# Mutating a nanobody against a metallopeptidase family protein

The target is a metallopeptidase family protein from Christensenellaceae bacterium.

Target sequence: MNIDCFVSTVENLCQKLPDKIFEGLNLGIGISEEIKLHPKTKKHKAPLYIFGEYRYGIHTGCGILLYYGSFINAYPGISEELLKKKIEETLKHELMHHLETQAGERKLAIADAMRLKGYCDT

Starting nanobody, numbered sequentially rather than by an antibody scheme: QVQLQESGGGLVQAGGSLRLSCAASGTNLRLHLTGWYRQAPGKEREFVATIGLANRTNYADSVKGRFTISRDNAKNTVYLQMNSLKPEDTAVYYCAVNLDLSEEPDYWGQGTQVTVSS

Backbone model:
Amino acid sequence: MNIDCFVSTVENLCQKLPDKIFEGLNLGIGISEEIKLHPKTKKHKAPLYIFGEYRYGIHTGCGILLYYGSFINAYPGISEELLKKKIEETLKHELMHHLETQAGERKLAIADAMRLKGYCDT
Amino acid sequence: QVQLQESGGGLVQAGGSLRLSCAASGTNLRLHLTGWYRQAPGKEREFVATIGLANRTNYADSVKGRFTISRDNAKNTVYLQMNSLKPEDTAVYYCAVNLDLSEEPDYWGQGTQVTVSS
């Protein structure tokens, strides 16, 4: 799968998901051509690939980075259909991190509002 | 080598419109978060707009509804359509690319001056 097909696959997957899932993902989704290896790769017999990352910063915002080089190197000879399924699994995994981060932020805001109302915190 | 070249700046009266362009070489803008930032004299550089994968956009509150970011992947070019311009929009406008979604963009253009007279 070349880079153009990879990007089109990710775009098509995003279009099939509800727009609400992407709320607060202000940095969006980016594609790196790099191979990303886990730091512990040196201690293993085979490469430990990183396929995606959820990035969160109070000042930078939220985004998802996918590593095209990792997908291509981790799955030699894989069918296009199975590779698309691996891409989908990775994207949904990173979107789950986003949903959890958003839920954690709302939970903290609710707790602060309750303290301001004078509830006893014992 | 990544290079970004802005164009389309100039002098315009309040209420007018301008369209900025940013042509890129050495990187594929379809892959990366790309955007516009601006810096007025004596002020810090501020975020204006970004566009990412699948044409997902984000805007500063001060420009929402007036500015539109877009991308032409075939020309490897990003645009900023600026409508209903105000004197407070006067700044140097910079195009920037963020390869890895880090705190700051990795590559910057040299900027184009936009001046809005009242």
């Amino acid at each position: 799968m070349n880079i153009d097909c990879f990007v089109s696959t990710v775009e098509n997957l995003c279009q099939k998901l509800p727009d609400k899932i992407f709320e607060g993902l202000n940095l969006g989704i980016g594609i790196s051509e790099e191979i990303k290896l886990h730091p512990k790769t040196k201690k293993h017999k085979a490469p430990l690939y990183i396929f995606g990352e959820y990035r969160y910063g109070i000042h930078t915002g939220c985004g998802i980075l996918l590593y095209y080089g990792s997908f291509i190197n981790a799955y030699p000879g894989i069918s296009e259909e199975l590779l698309k399924k691996k891409i989908e699994e990775t994207l949904k995994h990173e979107l789950m991190h986003h949903l959890e981060t958003q839920a954690g932020e709302r939970k903290l805001a609710i707790a602060d509002a309750m303290r301001l109302k004078g509830y006893c915190d014992t | 080598q990544v290079q970004l070249q802005e164009s389309g700046g100039g002098l315009v009266q309040a209420g007018g419109s301008l369209r900025l362009s940013c042509a890129a070489s050495g990187t594929n803008l379809r892959l990366h978060l790309t955007g516009w930032y601006r810096q007025a004299p004596g002020k810090e550089r501020e975020f204006v707009a970004t566009i990412g994968l699948a044409n997902r956009t984000n805007y500063a509150d001060s420009v929402k509804g007036r500015f539109t970011i877009s991308r032409d992947n075939a020309k490897n070019t990003v645009y900023l359509q600026m409508n209903s311009l105000k004197p407070e929009d006067t700044a140097v406008y910079y195009c920037a690319v963020n390869l890895d979604l880090s705190e700051e963009p990795d590559y910057w253009g040299q900027g184009t001056q936009v001046t809005v007279s009242s």

Every structure and effect described here comes from a computer prediction, not a measurement.

1. What happens when the binder takes L to Y at position 31 and R to I at position 56? L31, in CDR1, touches the target's I3, I31 and E33, sharing a backbone hydrogen bond with I31, while R56, in CDR2, rests on target F22. The pair is predicted to be tolerated, with no clear gain, so the starting design remains the incumbent. Y31 keeps the backbone bond, touches target I3 and V7, and hydrogen-bonds to D4; I56 meets target F22, G28 and I29. Binder H32 also gains a hydrogen bond to the target's I31 backbone. Gains and losses may simply balance.

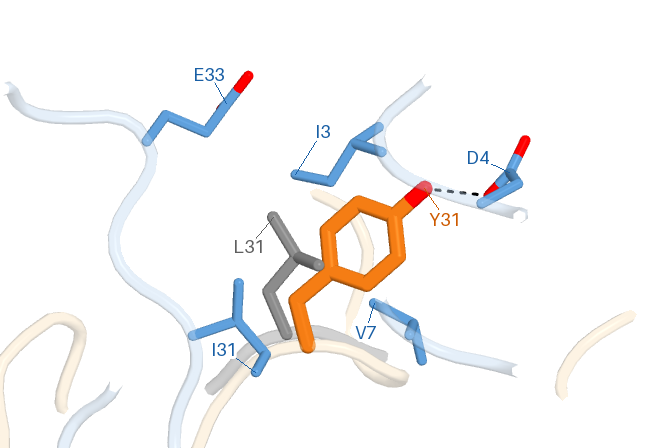
L to Y at binder position 31 beside target I3, D4, V7 and I31, with the old side chain gray, the new one orange and target residues blue. Here and below, any dashes link polar atoms that lie close in one sampled model; the discussion ignores those that don't recur across predictions.

2. How does the binder fare with L to D at position 31, L to I at position 53 and S to V at position 102? Both leucines touch target I31, L53 also meets target V10, E11 and I29, and S102 grazes target T60. This candidate is predicted to bind far worse. The model cannot place it reliably, so its contacts are unknown. A charged aspartate may be costly on this largely nonpolar patch, though the mutations cannot be separated.

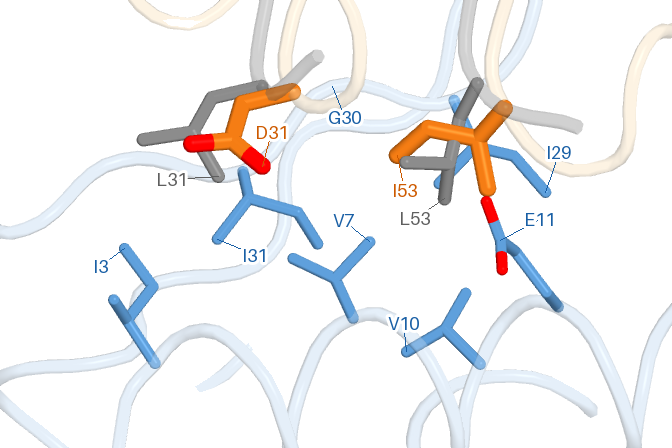
L to I at position 53 and L to D at position 31, near target I3, V10, I29 and I31.

3. What comes of N to E at position 58, L to Q at position 99 and E to Q at position 103? Binder N58 lies against target N26, L99 brushes target L65, and E103 rests on target T60. The candidate outperforms the incumbent in silico, and all three mutations are carried forward. Each new residue keeps its predecessor's partner, so these contacts do not explain the gain. Elsewhere, the new incumbent shows salt bridges from binder R30 to target D4 and from binder R56 to target D19.

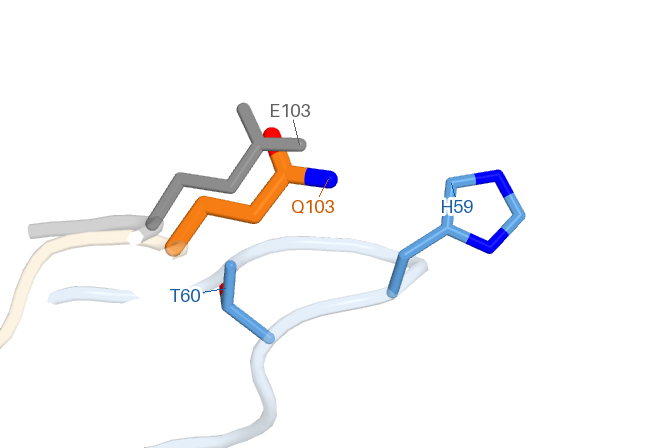
E to Q at position 103, beside target H59 and T60.

4. What about L to I at position 31, L to I at position 33 and R to G at position 56? L31 holds the backbone bond to target I31, L33 touches target L27, and R56 engages target D19 and F22. By the model, this candidate is far less likely to bind. No dependable arrangement emerges. Glycine cannot supply arginine's salt bridge, and isoleucine, which branches closer to the backbone than leucine, may fit CDR1 poorly.

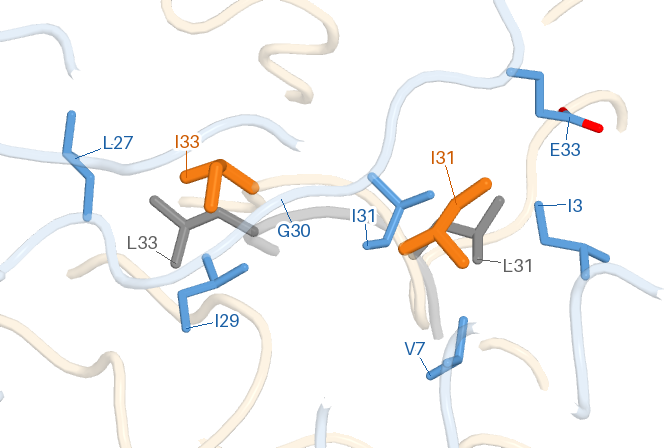
L to I at positions 31 and 33, near target I3, L27, I31 and E33.

5. How do L to I at position 53, D to P at position 100 and L to M at position 101 play out? L53 sits among target V10, E11, I29 and I31. In CDR3, D100's backbone hydrogen-bonds to target R55, and L101 touches target L27, G63 and I64. The combination is predicted to be severely damaging. I53 loses target E11, P100 trades the R55 bond for contact with target L65, and M101 leaves target L27 while reaching R55 and L65. Binder L31 also loses its backbone bond and its contact with target E33, suggesting that the disturbance spreads across the interface.

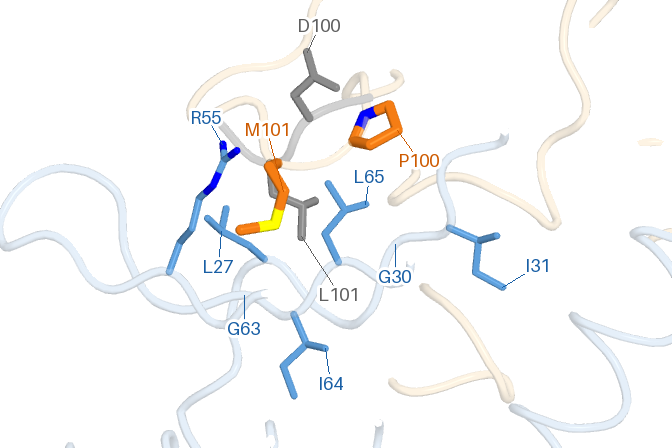
L to M at position 101 and D to P at position 100, near target L27, R55 and L65.

6. What is the effect of A to L at position 54, R to I at position 56 and Q to L at position 99? A54 touches target E11, R56 pairs with target D19 and leans on F22, and Q99 skims target L65. The candidate underperforms heavily in silico. L54 adds target C14, I56 touches only target G28, and L99 stays peripheral. Losing arginine's contacts may matter, but I56 is tolerated in candidate 1, so the accompanying mutations or the different background probably contribute.

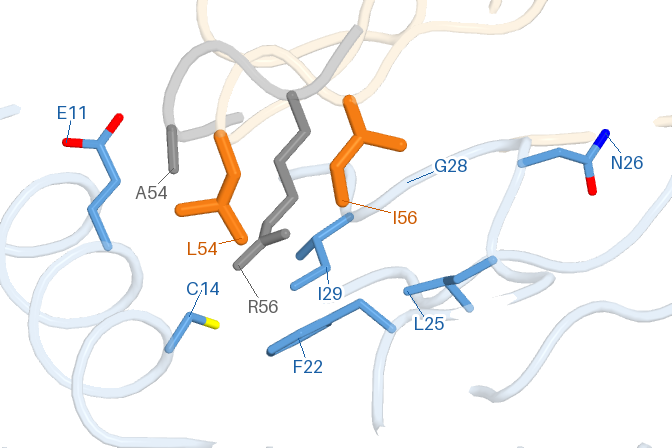
R to I at position 56 and A to L at position 54, near target E11, C14, F22 and G28.

7. Where do E to L at position 58 and L to W at position 101 lead? E58 touches target N26, and L101 lies against target L27, G63 and I64. Predicted binding is much worse. L58 keeps its partner, while W101 spreads over target L27 through G30, R55, G63 and L65 but loses I64. Binder R56 gains a hydrogen bond to the target's C14 backbone. Wider contact need not mean better fit: the ring may be too bulky, or position 58 may prefer a polar residue.

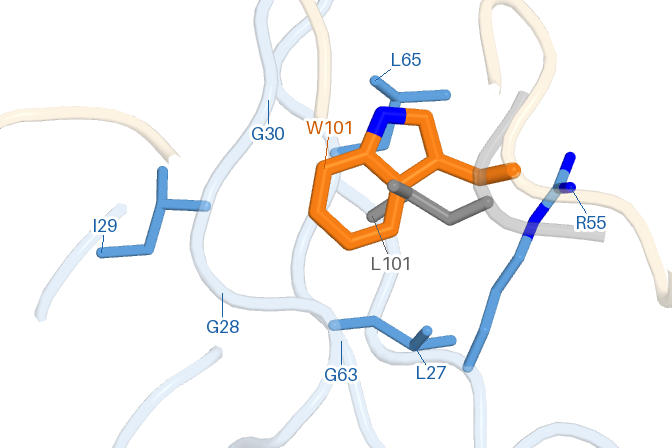
L to W at position 101, among target L27, G28, I29, G30, R55, G63 and L65.

8. What does the model make of L to I at position 33 with L to H at position 101? Both leucines touch target L27, and L101 also reaches target G63 and I64. It finds the candidate far less likely to bind. I33 retains its contact, but H101 hydrogen-bonds to the target's L27 backbone and moves onto I29 and G30. A polar ring plausibly serves this site less well than leucine, although I33 may share the cost.

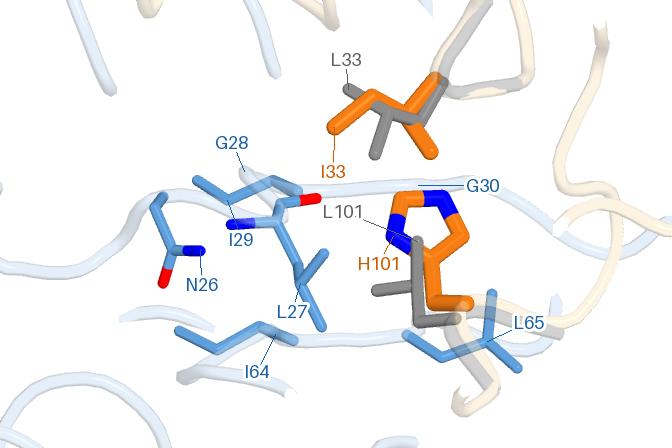
L to H at position 101 and L to I at position 33, near target L27, I29, G30 and I64.

9. What if CDR1 takes R to H at position 30, L to V at position 31 and L to I at position 33? R30 forms salt bridges with target D4 and E11, hydrogen-bonds to S8 and touches V7. The leucines cover target I3, L27, I31 and E33 between them. A large loss in binding is predicted, and the model settles on no trustworthy placement. Histidine, shorter and mostly uncharged, probably cannot span the acidic helix face as arginine does.

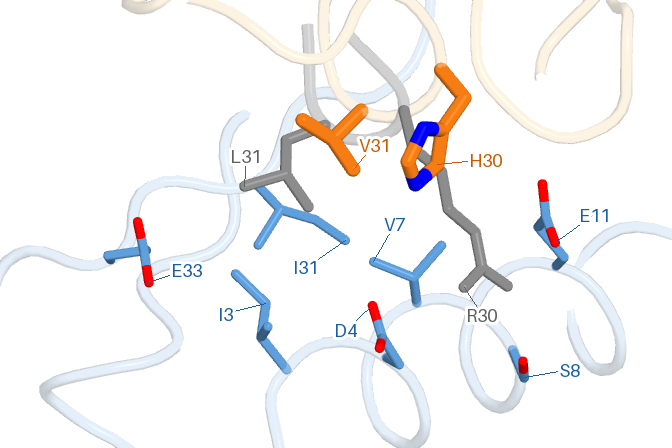
L to V at position 31 and R to H at position 30, near target D4, S8, E11 and I31.

10. How does L to I at position 33 fare alongside A to G at position 54? The old residues touch target L27 and E11, respectively. This pair is predicted to be very damaging. I33 keeps target L27 and adds G28, while G54 hardly reaches target E11. Such modest shifts do not account for so large a drop; added loop flexibility from glycine is one possibility.

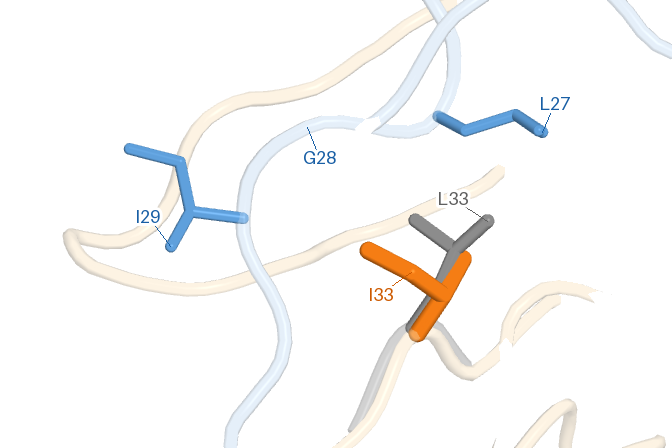
L to I at position 33, beside target L27, G28 and I29.

11. What follows from R to N at position 30, L to I at position 53 and D to Y at position 100? R30 bridges target D4 and E11, L53 touches target V10, E11, I29 and I31, and D100's backbone bonds to target R55. The candidate is predicted to bind worse. N30 only grazes target V7 and E11, and I53 keeps just target I29 and I31. Y100 preserves the backbone bond and adds packing and a hydrogen bond with target E34, perhaps partly offsetting the lost hold on the helix.

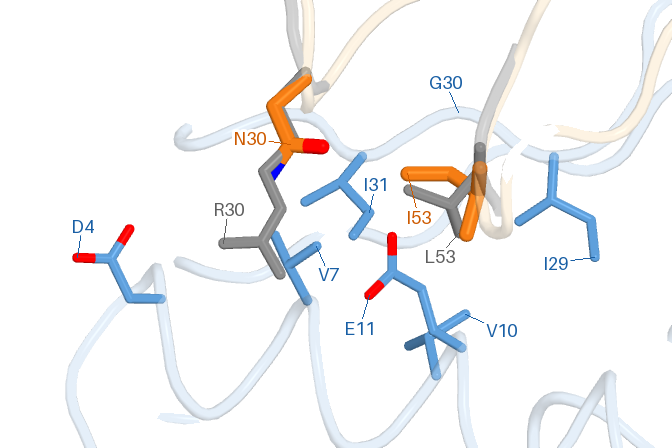
L to I at position 53 and R to N at position 30, near target D4, V7, E11 and I29.

12. What do A to N at position 54 and D to N at position 100 do? A54 rests on target E11, and D100 meets target R55 through its backbone. The pair is predicted to be advantageous, and this candidate becomes the incumbent. N54 still touches target E11 and adds hydrogen bonds to that residue's backbone and to target Q15. N100 keeps its backbone bond, while binder L53 loses target I31. The amide's new bonds to the helix are a plausible cause, though neither mutation is tested alone.

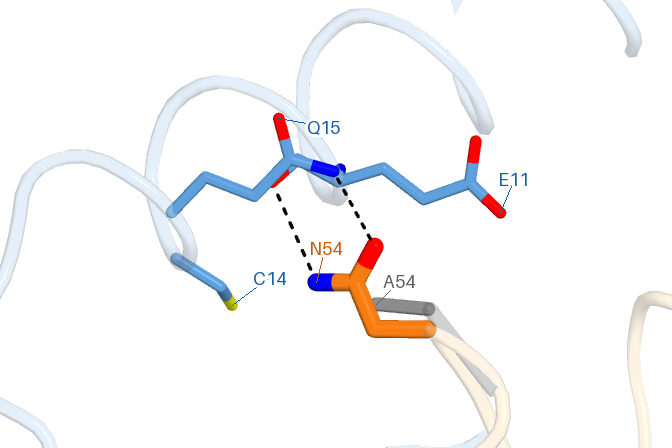
A to N at position 54, beside target E11, C14 and Q15.

13. How does the binder respond to R to D at position 30 and L to P at position 31? R30 pairs with target D4 and E11, and L31 bonds backbone to backbone with target I31. In silico, the candidate underperforms by a wide margin. D30 puts negative charge near target E11, probably repelling it. P31 touches target V7 and I31 but has no amide hydrogen to donate, and the backbone bond disappears. Binder L53 also loses target V10.

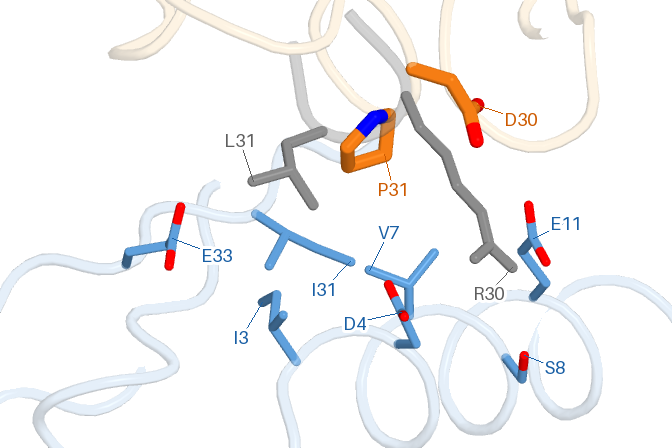
L to P at position 31 and R to D at position 30, near target D4, V7, E11 and I31.

14. What results from L to V at position 33 and L to M at position 53? L33 touches target L27, and L53 touches target V10, E11 and I29. The model rates binding as much less likely. Both replacements keep those partners, and M53 adds target I31. However, binder N54 loses its hydrogen bonds and binder L101 loses target L27, suggesting that even conservative changes in shape can displace other contacts.

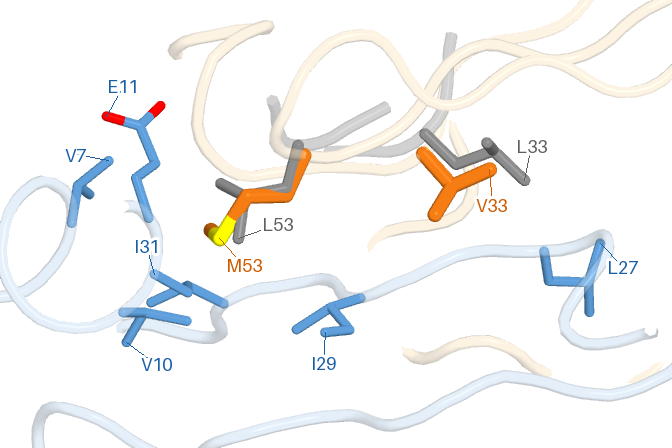
L to M at position 53 and L to V at position 33, near target V10, E11, L27 and I31.

15. And L to V at position 31 with L to I at position 53? L31 contacts target I3, I31 and E33, and L53 contacts target V10, E11 and I29. This candidate is predicted to bind far worse than the incumbent. V31 touches target V7 and I31 without the backbone bond, I53 loses target V10, and binder N54 loses its bond to the target's E11 backbone. Branching next to the backbone may suit these positions poorly.

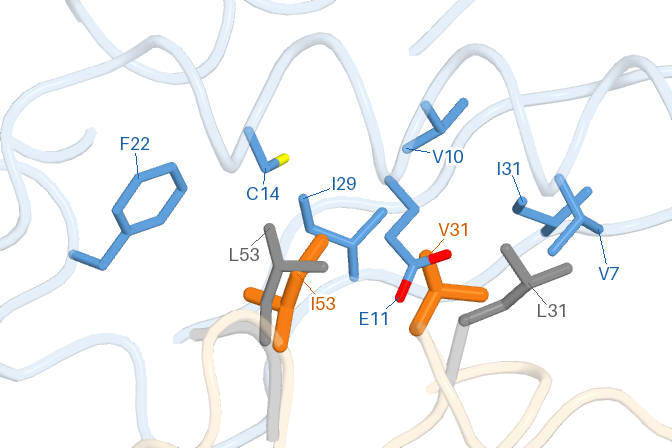
L to I at position 53 and L to V at position 31, near target V7, V10, E11 and I31, with the old binder laid onto the new pose.

16. What happens with R to K at position 30 and L to K at position 101? R30 engages target D4, V7, S8 and E11, while L101 lies on target L27, G63, I64 and L65. The predicted damage is large, and the binder's placement becomes uncertain. Lysine keeps the charge at position 30 but lacks arginine's broad hydrogen-bonding group; at 101, it probably brings charge into a nonpolar site.

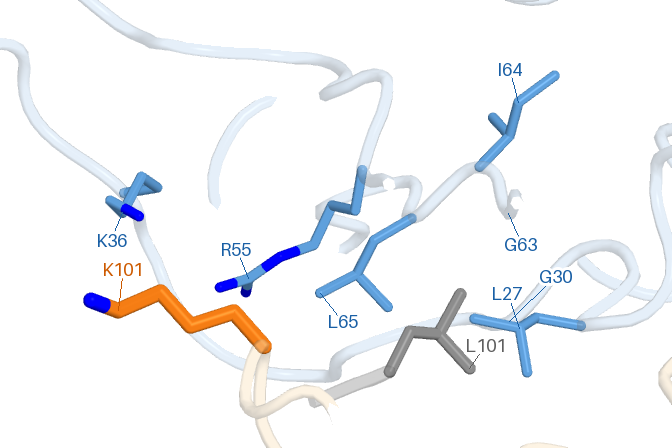
L to K at position 101, near target L27, R55, I64 and L65, with the candidate laid onto the earlier design's pose.

17. What of R to V at position 30, T to Q at position 50 and L to R at position 53? R30 bridges target D4 and E11, T50 has no consistent partner, and L53 touches target V10, E11 and I29. The candidate greatly underperforms in silico, leaving the incumbent in place. No reliable complex is available to inspect, but valine cannot form salt bridges, and arginine may be too long and polar for position 53.

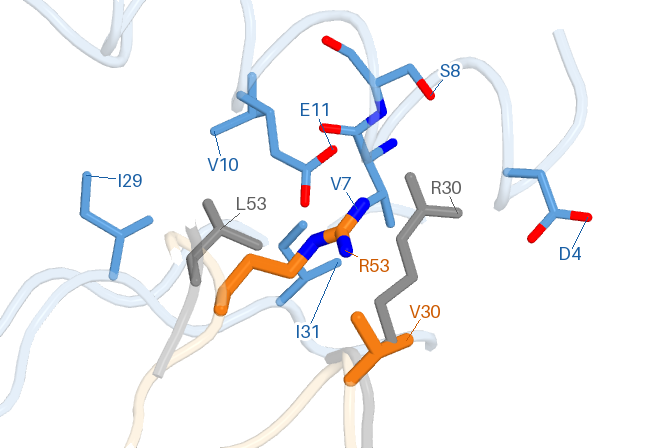
L to R at position 53 and R to V at position 30, near target D4, V10, E11 and I29, with the candidate laid onto the earlier design's pose.

The best design overall is candidate 12, which differs from the start by carrying N54, E58, Q99, N100 and Q103. It is predicted to bind better than the starting nanobody, with a confidently modelled interface.

Final sequence: QVQLQESGGGLVQAGGSLRLSCAASGTNLRLHLTGWYRQAPGKEREFVATIGLNNRTEYADSVKGRFTISRDNAKNTVYLQMNSLKPEDTAVYYCAVNQNLSQEPDYWGQGTQVTVSS

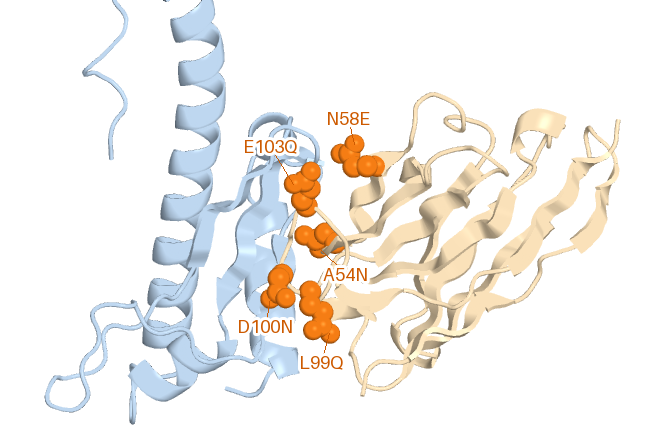
The whole final complex, with the target pale blue, the binder pale orange and side chains that differ from the start as orange spheres.

What does this target want from a binder? The predictions favor arginine at binder position 30, spanning the target's acidic D4 and E11, and leucines at binder positions 31, 33, 53 and 101, covering the nonpolar surface around target I3, V10, L27, I29, I31 and I64. Tyrosine also appears acceptable at position 31, where it preserves the backbone bond to target I31.

Around that core, they favor polar binder residues: N54 bonding to target E11 and Q15, R56 pairing with target D19, and N100 holding target R55 through its backbone, with E58, Q99 and Q103 at the margins. Because mutations always come in groups, each preference is an inference. The predictions argue against removing or reversing the charge at position 30, putting proline or glycine at the contact positions tried, and exchanging the core leucines for charged residues or even for the similar isoleucine, valine or methionine.